A solitary phenylalanine sits at one side of this binding site, next to an exposed β-strand edge and a helix bearing both charged and nonpolar side chains. The site belongs to a D-isomer specific 2-hydroxyacid dehydrogenase catalytic domain-containing protein, the target of a 65-residue minibinder. All structures and binding effects here were predicted from modelled interfaces, not measured.

Target sequence: MKVIAYNIKPDEKEWLALANYKKHEITIIANSLTADTLSFATGKEALLVFNNDVLTAEIITGLQSLGIKYIATSSFETDHLDLNAAGAAGMKIANVPLTEIARNPELRMQQVIKNLDQWAAGKCVGKACCCQNNCGVAKVLK

Starting binder: GISYYFKFKQVGENVLVYVYRASDDVELADQIIPPYDEDDDYEYFDVEFFDGDNLIKRRARRRRQ

Here is the predicted structure of the unmutated complex.
């Protein structure tokens, strides 16, 4: 799967690469995700969210128009993601469980890749990333 | 023009490709991408990255082990 990651920490790049096992093509850019850098996601299927970059409804709409289908955050918290907008856009979202995984950078990267693997296999990520409260298949609330 | 150079790190089964701007040695981007073969001497990588607002596309290579 073709993946883009914005604003990743230097030490997390190696953990991400190690977890990937040649499965996905991952572009890592130093920029934060903003309206000005949104177009860099052209041609990608999935977005990895690091360092709590804020995904407003405007950003999510732009990602949808570029063809992004999946958003995986490296955190348990999803306050930085407009889940209602993502659900309305038909996007699938996954987070990291609030366990020892969330406190360990290596395990966070492993979980992020597992979420991508499930989507690439056409599986429901709910079993893999449906951690205790904010599991990632956004239900559209209207 | 602007010149760029690349560094490579083997991380398990993957290659992490680092992208630098030659003028000031600033790291602009990194990519986890598969190499492709064109000859017996080198592995090649199609690299995309941003320098400011400009999308840059280059072919990086490393000598085959």
């Amino acid at each position: 799967m073709k993946v883009i990651a914005y604003n990743i920490k230097p030490d997390e790049k190696e953990w991400l690469a190690l977890a990937n096992y040649k499965k996905h093509e991952i572009t890592i850019i130093a920029n934060s995700l903003t309206a000005d850098t949104l177009s860099f996601a052209t041609g990608k299927e999935a977005l990895l969210v690091f360092n709590n970059d804020v995904l407003t409804a405007e950003i999510i709409t732009g990602l949808q128009s570029l063809g992004i289908k999946y958003i995986a955050t490296s955190s348990f918290e999803t306050d930085h993601l407009d889940l209602n907008a993502a659900g309305a856009a038909g996007m699938k979202i996954a987070n990291v469980p609030l366990t020892e995984i969330a406190r360990n950078p290596e395990l966070r990267m492993q979980q992020v890749i597992k979420n991508l693997d499930q989507w690439a296999a056409g599986k429901c990520v709910g079993k893999a990333c449906c951690c205790q409260n904010n599991c990632g298949v956004a239900k559209v609330l209207k | 023009g602007i010149s760029y150079y690349f560094k490579f790190k083997q991380v398990g089964e993957n290659v992490l490709v680092y992208v630098y701007r030659a003028s000031d040695d600033v790291e602009l981007a990194d990519q986890i991408i598969p190499p492709y073969d064109e000859d017996d001497d080198y592995e090649y990588f199609d690299v995309e990255f941003f320098d400011g607002d400009n999308l840059i596309k280059r072919r990086a290579r490393r000598r085959r082990q």

In the starting model, the binder's third strand paired with the target's edge strand, with backbone hydrogen bonds from binder D30 and I32 to target I28 and I26, respectively. The binder's first two strands lay against the target helix carrying K13, E14 and A17, while binder F50 met the phenylalanine, target F40.

## Mutant 1: Q31I

The Q31I mutant was predicted to bind more strongly than the starting design. On the binder's third strand, glutamine had rested against target T27 and hydrogen-bonded to it, whereas isoleucine only grazed target E25, I26 and T27. Binder I32 gained contact with target N20, and binder L16 lost target K13. Since direct contact at position 31 diminished, the benefit may have come from isoleucine's β-branched preference for strands. Q31I was carried forward.

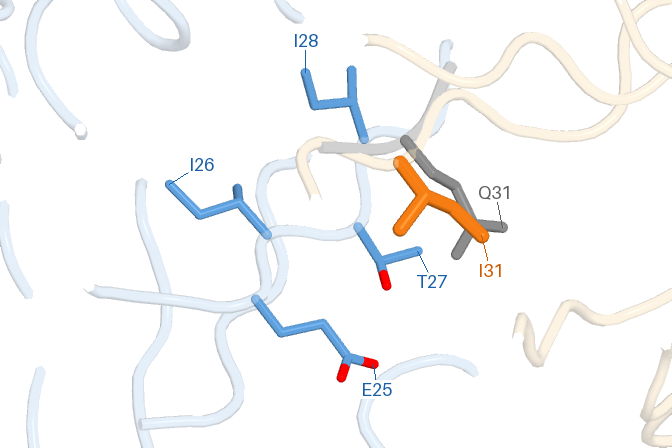
Q31I beside target E25, I26, T27 and I28, with the old side chain gray, the new one orange and target residues blue. Throughout, dashed lines are the polar contacts of just the one model drawn; the text goes by what most predictions agree on, which may be fewer bonds.

## Mutant 2: A29W

Predicted binding worsened with A29W. This third-strand alanine had lightly brushed target T27, I28 and I29, and tryptophan lay against T27, I29 and F40. Elsewhere, binder N14 gained packing with target N20, but binder E13 lost its packing with target K22. Accommodating the ring may have shifted the binder unfavorably, and alanine stayed.

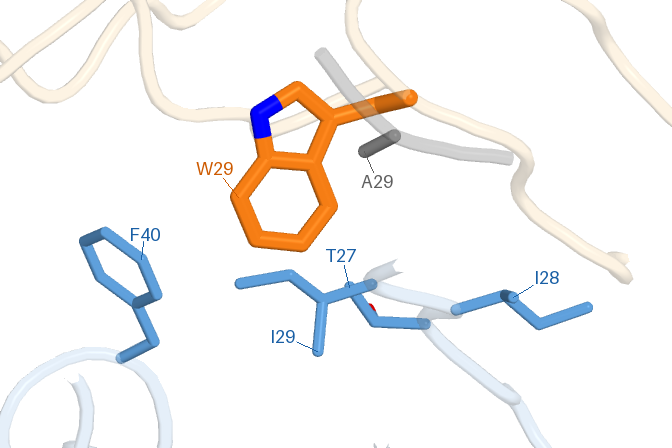
A29W with target T27, I28, I29 and F40.

## Mutant 3: I31R

When I31R was introduced into the running best, predicted binding declined sharply. Isoleucine had skimmed the target's edge strand, but the arginine mutant could not be placed reliably. A long, flexible, charged side chain may support the paired strand less well.

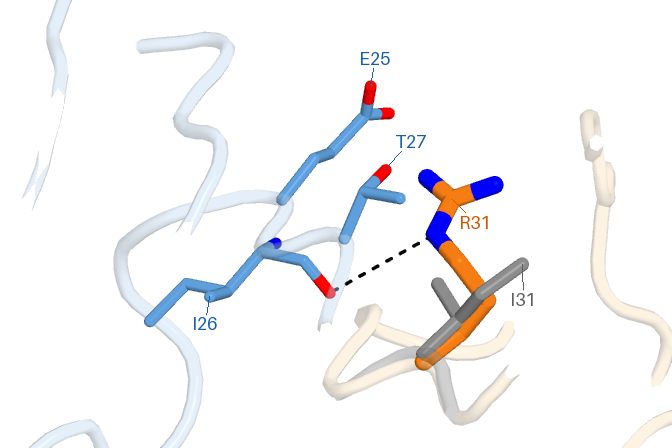
I31R with target E25, I26 and T27.

## Mutant 4: I31W

The takeaway for I31W was a large deterioration in predicted binding. Isoleucine's light contacts with target E25, I26 and T27 gave way to an uncertain docking geometry. Hydrophobicity alone seemed insufficient here, with size and shape probably mattering too, so I31 remained.

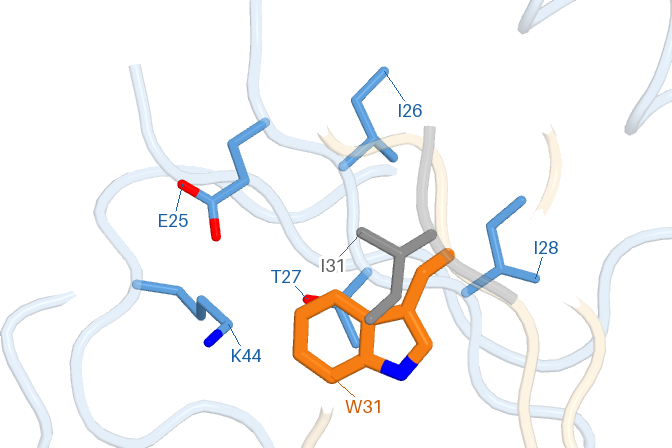
I31W with target E25, I26, T27, I28 and K44.

## Mutant 5: G52I

Relative to the running best, G52I greatly weakened the predicted association. This binder loop glycine had been just within reach of target F40, and the mutant gave no dependable complex. So marginal a contact does not explain the loss, though the loop may need backbone angles that isoleucine disfavors.

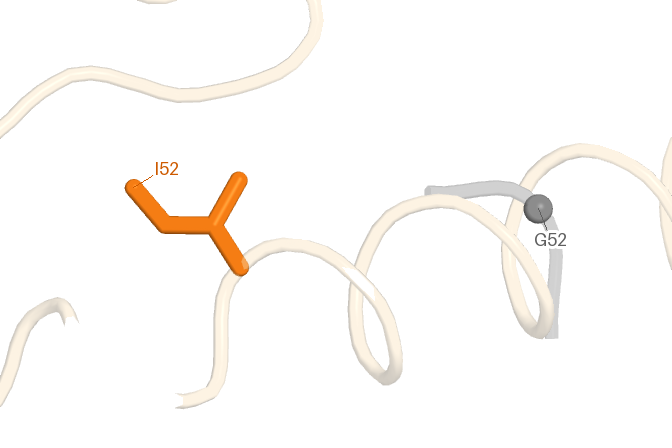
G52I laid onto the earlier design's pose, with no target residue close enough to draw.

## Mutant 6: I32P

The I32P mutant was predicted to bind far more weakly than the running best. Binder I32 had nestled between the target's helix and strand, among L16, A17, N20, I26 and I28. The mutant's placement was unresolved, but proline lacks an amide hydrogen and would probably disrupt both that packing and the backbone pairing with target I26.

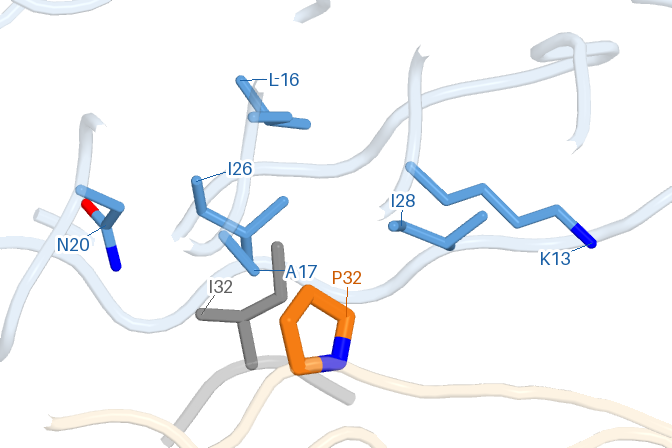
I32P with target K13, L16, A17, N20, I26 and I28.

## Mutant 7: N14Y

Modelled binding worsened with N14Y. The asparagine, on the binder's second strand, had hydrogen-bonded to target N20 and the backbone of A17. Tyrosine instead bonded to the backbone of target N20, K22 and K23 and leaned on N20 and Y21, while binder I31 settled against target T27. These additions apparently did not compensate for the extra bulk or the lost bond to target A17.

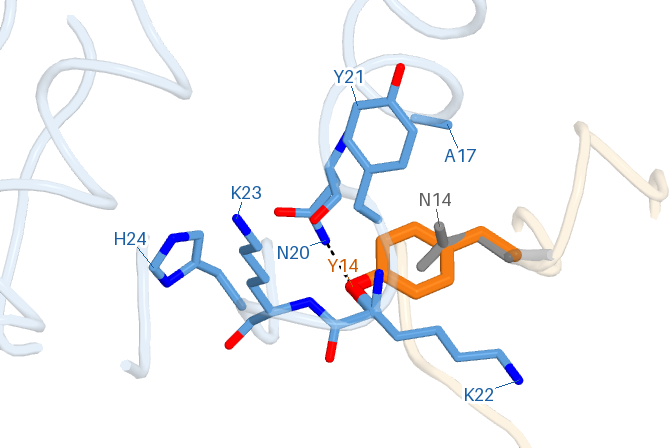
N14Y with target A17, N20, Y21, K22, K23 and H24.

## Mutant 8: E13W and I32W

When E13W and I32W were introduced together, predicted binding declined steeply. Binder loop residue E13 had contacted target Y21 and formed a salt bridge with K22, while binder I32 filled the groove between helix and strand. No trustworthy arrangement emerged for the mutant. Crowding in the groove and loss of the charge pair were both plausible, but neither substitution was tested alone.

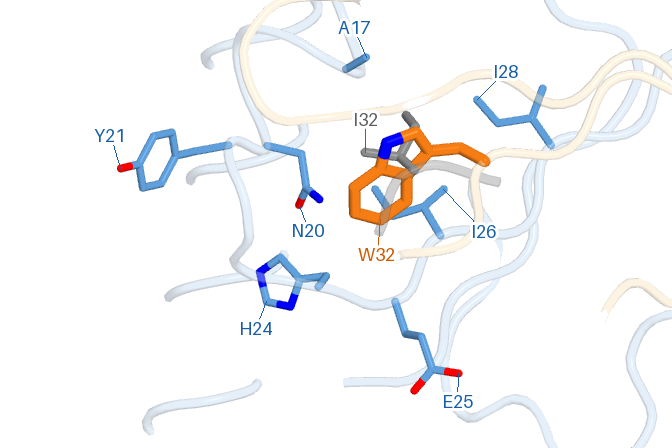
I32W with target A17, N20, Y21, H24, E25, I26 and I28.

## Mutant 9: I32N

For I32N, the upshot was poorer predicted binding. Asparagine preserved the backbone hydrogen bond with target I26 but packed only against A17, giving up target L16, N20, I26 and I28. This suggested that strand pairing needed the support of a nonpolar side chain in the groove. Isoleucine was retained.

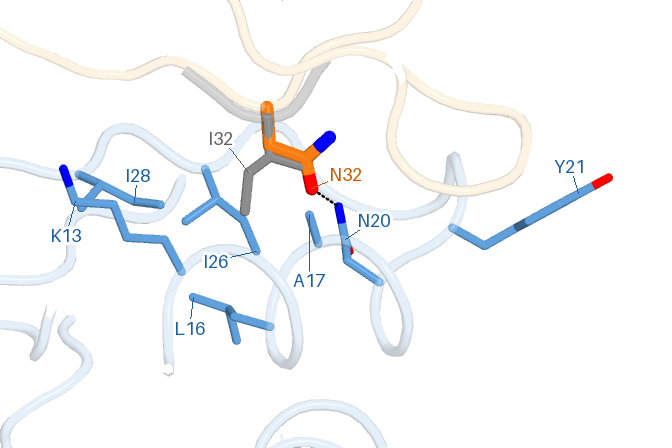
I32N with target K13, L16, A17, N20, Y21, I26 and I28.

## Mutant 10: K9R

Relative to the running best, K9R strengthened the predicted association. On the binder's first strand, lysine had lain against target E14 and formed a salt bridge with it, and arginine kept that bridge. Its guanidinium group may engage the carboxylate with better geometry, although the contacts alone did not explain the gain. K9R joined Q31I in the running best.

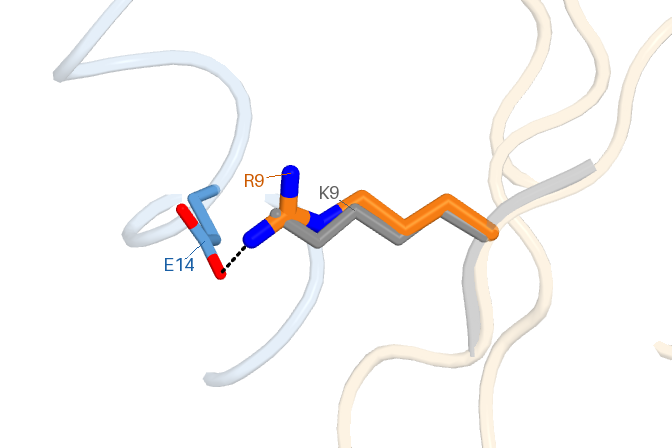
K9R with target E14.

## Mutant 11: L16M and I32R

The mutant combining L16M and I32R was predicted to bind much more weakly than the running best. Binder L16, on the second strand, had only grazed target K13 and I28, whereas binder I32 occupied the groove. The new contacts could not be assigned with confidence. A charge in that largely nonpolar groove seemed the likelier problem, but the methionine's contribution could not be separated.

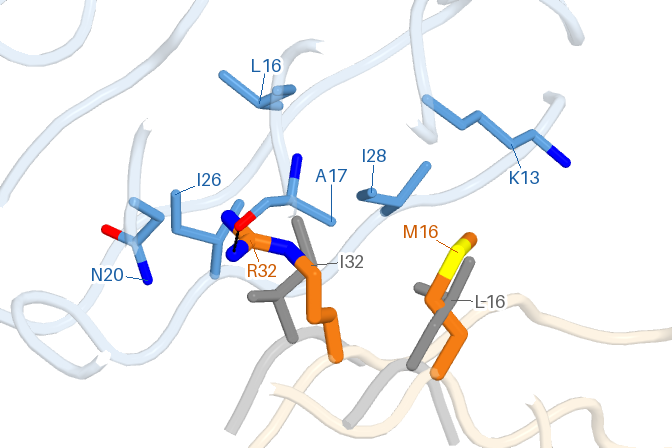
I32R and L16M with target K13, L16, A17, N20, I26 and I28.

## Mutant 12: L28R

Computed binding worsened with L28R. Leucine and arginine at this third-strand position both made only glancing contact with target I29, so the interface offered no clear explanation. Leucine stayed.

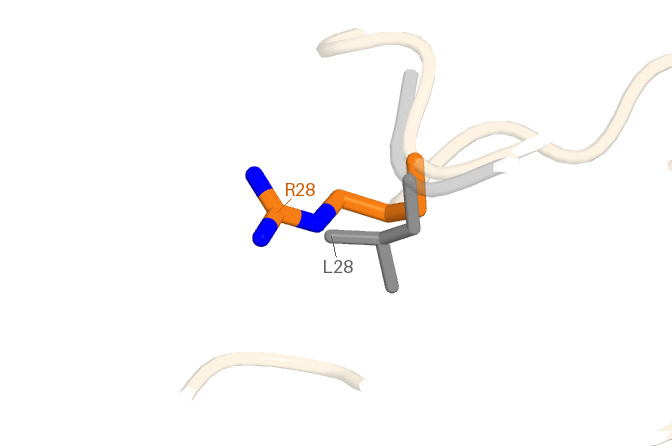
L28R, with no target residue near enough to be shown.

## Mutant 13: D30T

When D30T was introduced into the running best, predicted binding improved. The third-strand aspartate's salt bridge with target K13 became a hydrogen bond from threonine, while packing against K13 and backbone pairing with target I28 persisted. Binder L16 also gained contact with target A17. Threonine favors strands much more than aspartate does, which may have outweighed the lost charge pair. D30T was carried forward.

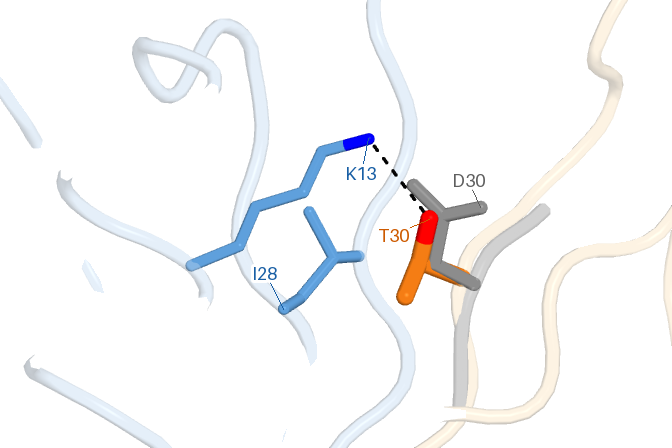
D30T with target K13 and I28.

## Mutant 14: I33A

The result for I33A was a large drop in predicted binding. In the loop after the binder's third strand, isoleucine had rested on target E25, whereas alanine found no lasting partner. Binder E13 and P34 gained contacts with target Y21 and K22, respectively, and a hydrogen bond from binder N14 moved from the backbone of target N20 to that of Y21. These adjustments apparently could not replace the lost packing, and the running best kept I33.

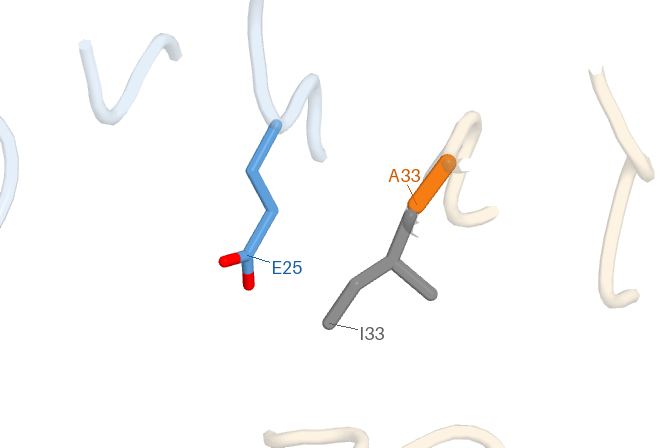
I33A with target E25.

## Mutant 15: I31M

Compared with the running best, I31M weakened the modelled association. Methionine lay against target T27, where isoleucine had only skimmed I26 and T27. Binder E13 gained packing and a hydrogen bond with target Y21, plus a salt bridge with K22, while binder N14 lost its bond to the target N20 backbone. The result again suggested that isoleucine's compact, branched shape mattered more than direct contact.

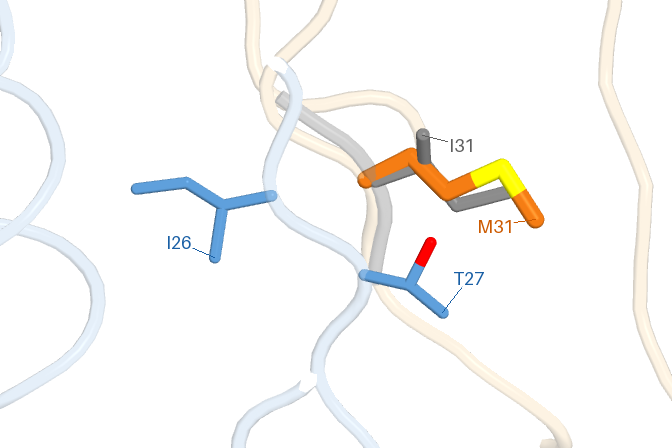
I31M with target I26 and T27.

## Mutant 16: N14S and I33A

The mutant carrying N14S and I33A was predicted to bind more strongly than the running best. Serine kept asparagine's hydrogen bond to the target A17 backbone, exchanged the N20 backbone for that of Y21, and tucked against A17. Binder A33 met target K22, where isoleucine had met E25. Binder E13 gained packing and a hydrogen bond with target Y21, binder I32 gained contact with target N20, and binder V11 lost target A17.

Because I33A alone had fared much worse in the same background, N14S accounted for the reversal, perhaps by letting this region sit closer to the helix. Whether serine would help without A33 was untested. Both substitutions were kept.

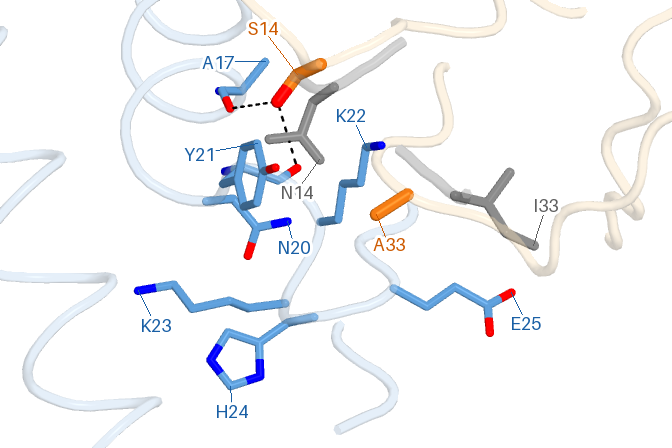
N14S and I33A with target A17, N20, Y21, K22, K23, H24 and E25.

## The best design

The best design overall combined K9R, N14S, D30T, Q31I and I33A. It had a confidently modelled interface and was predicted to bind far better than the start.

Final binder: GISYYFKFRQVGESVLVYVYRASDDVELATIIAPPYDEDDDYEYFDVEFFDGDNLIKRRARRRRQ

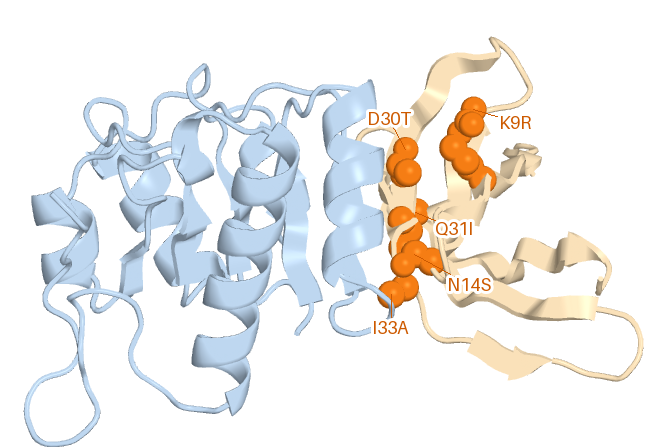
The final complex, with the target pale blue, the binder pale orange and side chains that differ from the start as orange spheres.

## What this target wants

The predictions favored a binder strand paired with the backbone of target I26 and I28 and built from β-branched residues: threonine at 30 to meet target K13, isoleucine at 31, and isoleucine at 32 to fill the groove. Along the target helix, they favored arginine at binder position 9 opposite target E14, and a small hydrogen-bonding serine at 14, accompanied by alanine at 33. Binder V11 and L16 supplied nonpolar contact with that helix, binder E27 paired with target K13, and binder F50 covered target F40.

The predictions disfavored proline or polar replacements at binder position 32, long or bulky side chains at 31, large aromatics at 14 and 29, arginine at 28, isoleucine in place of G52, and alanine at 33 without serine at 14. Several mutants added contacts yet fared worse, so fit and backbone preference appeared to be better guides than the amount of contact.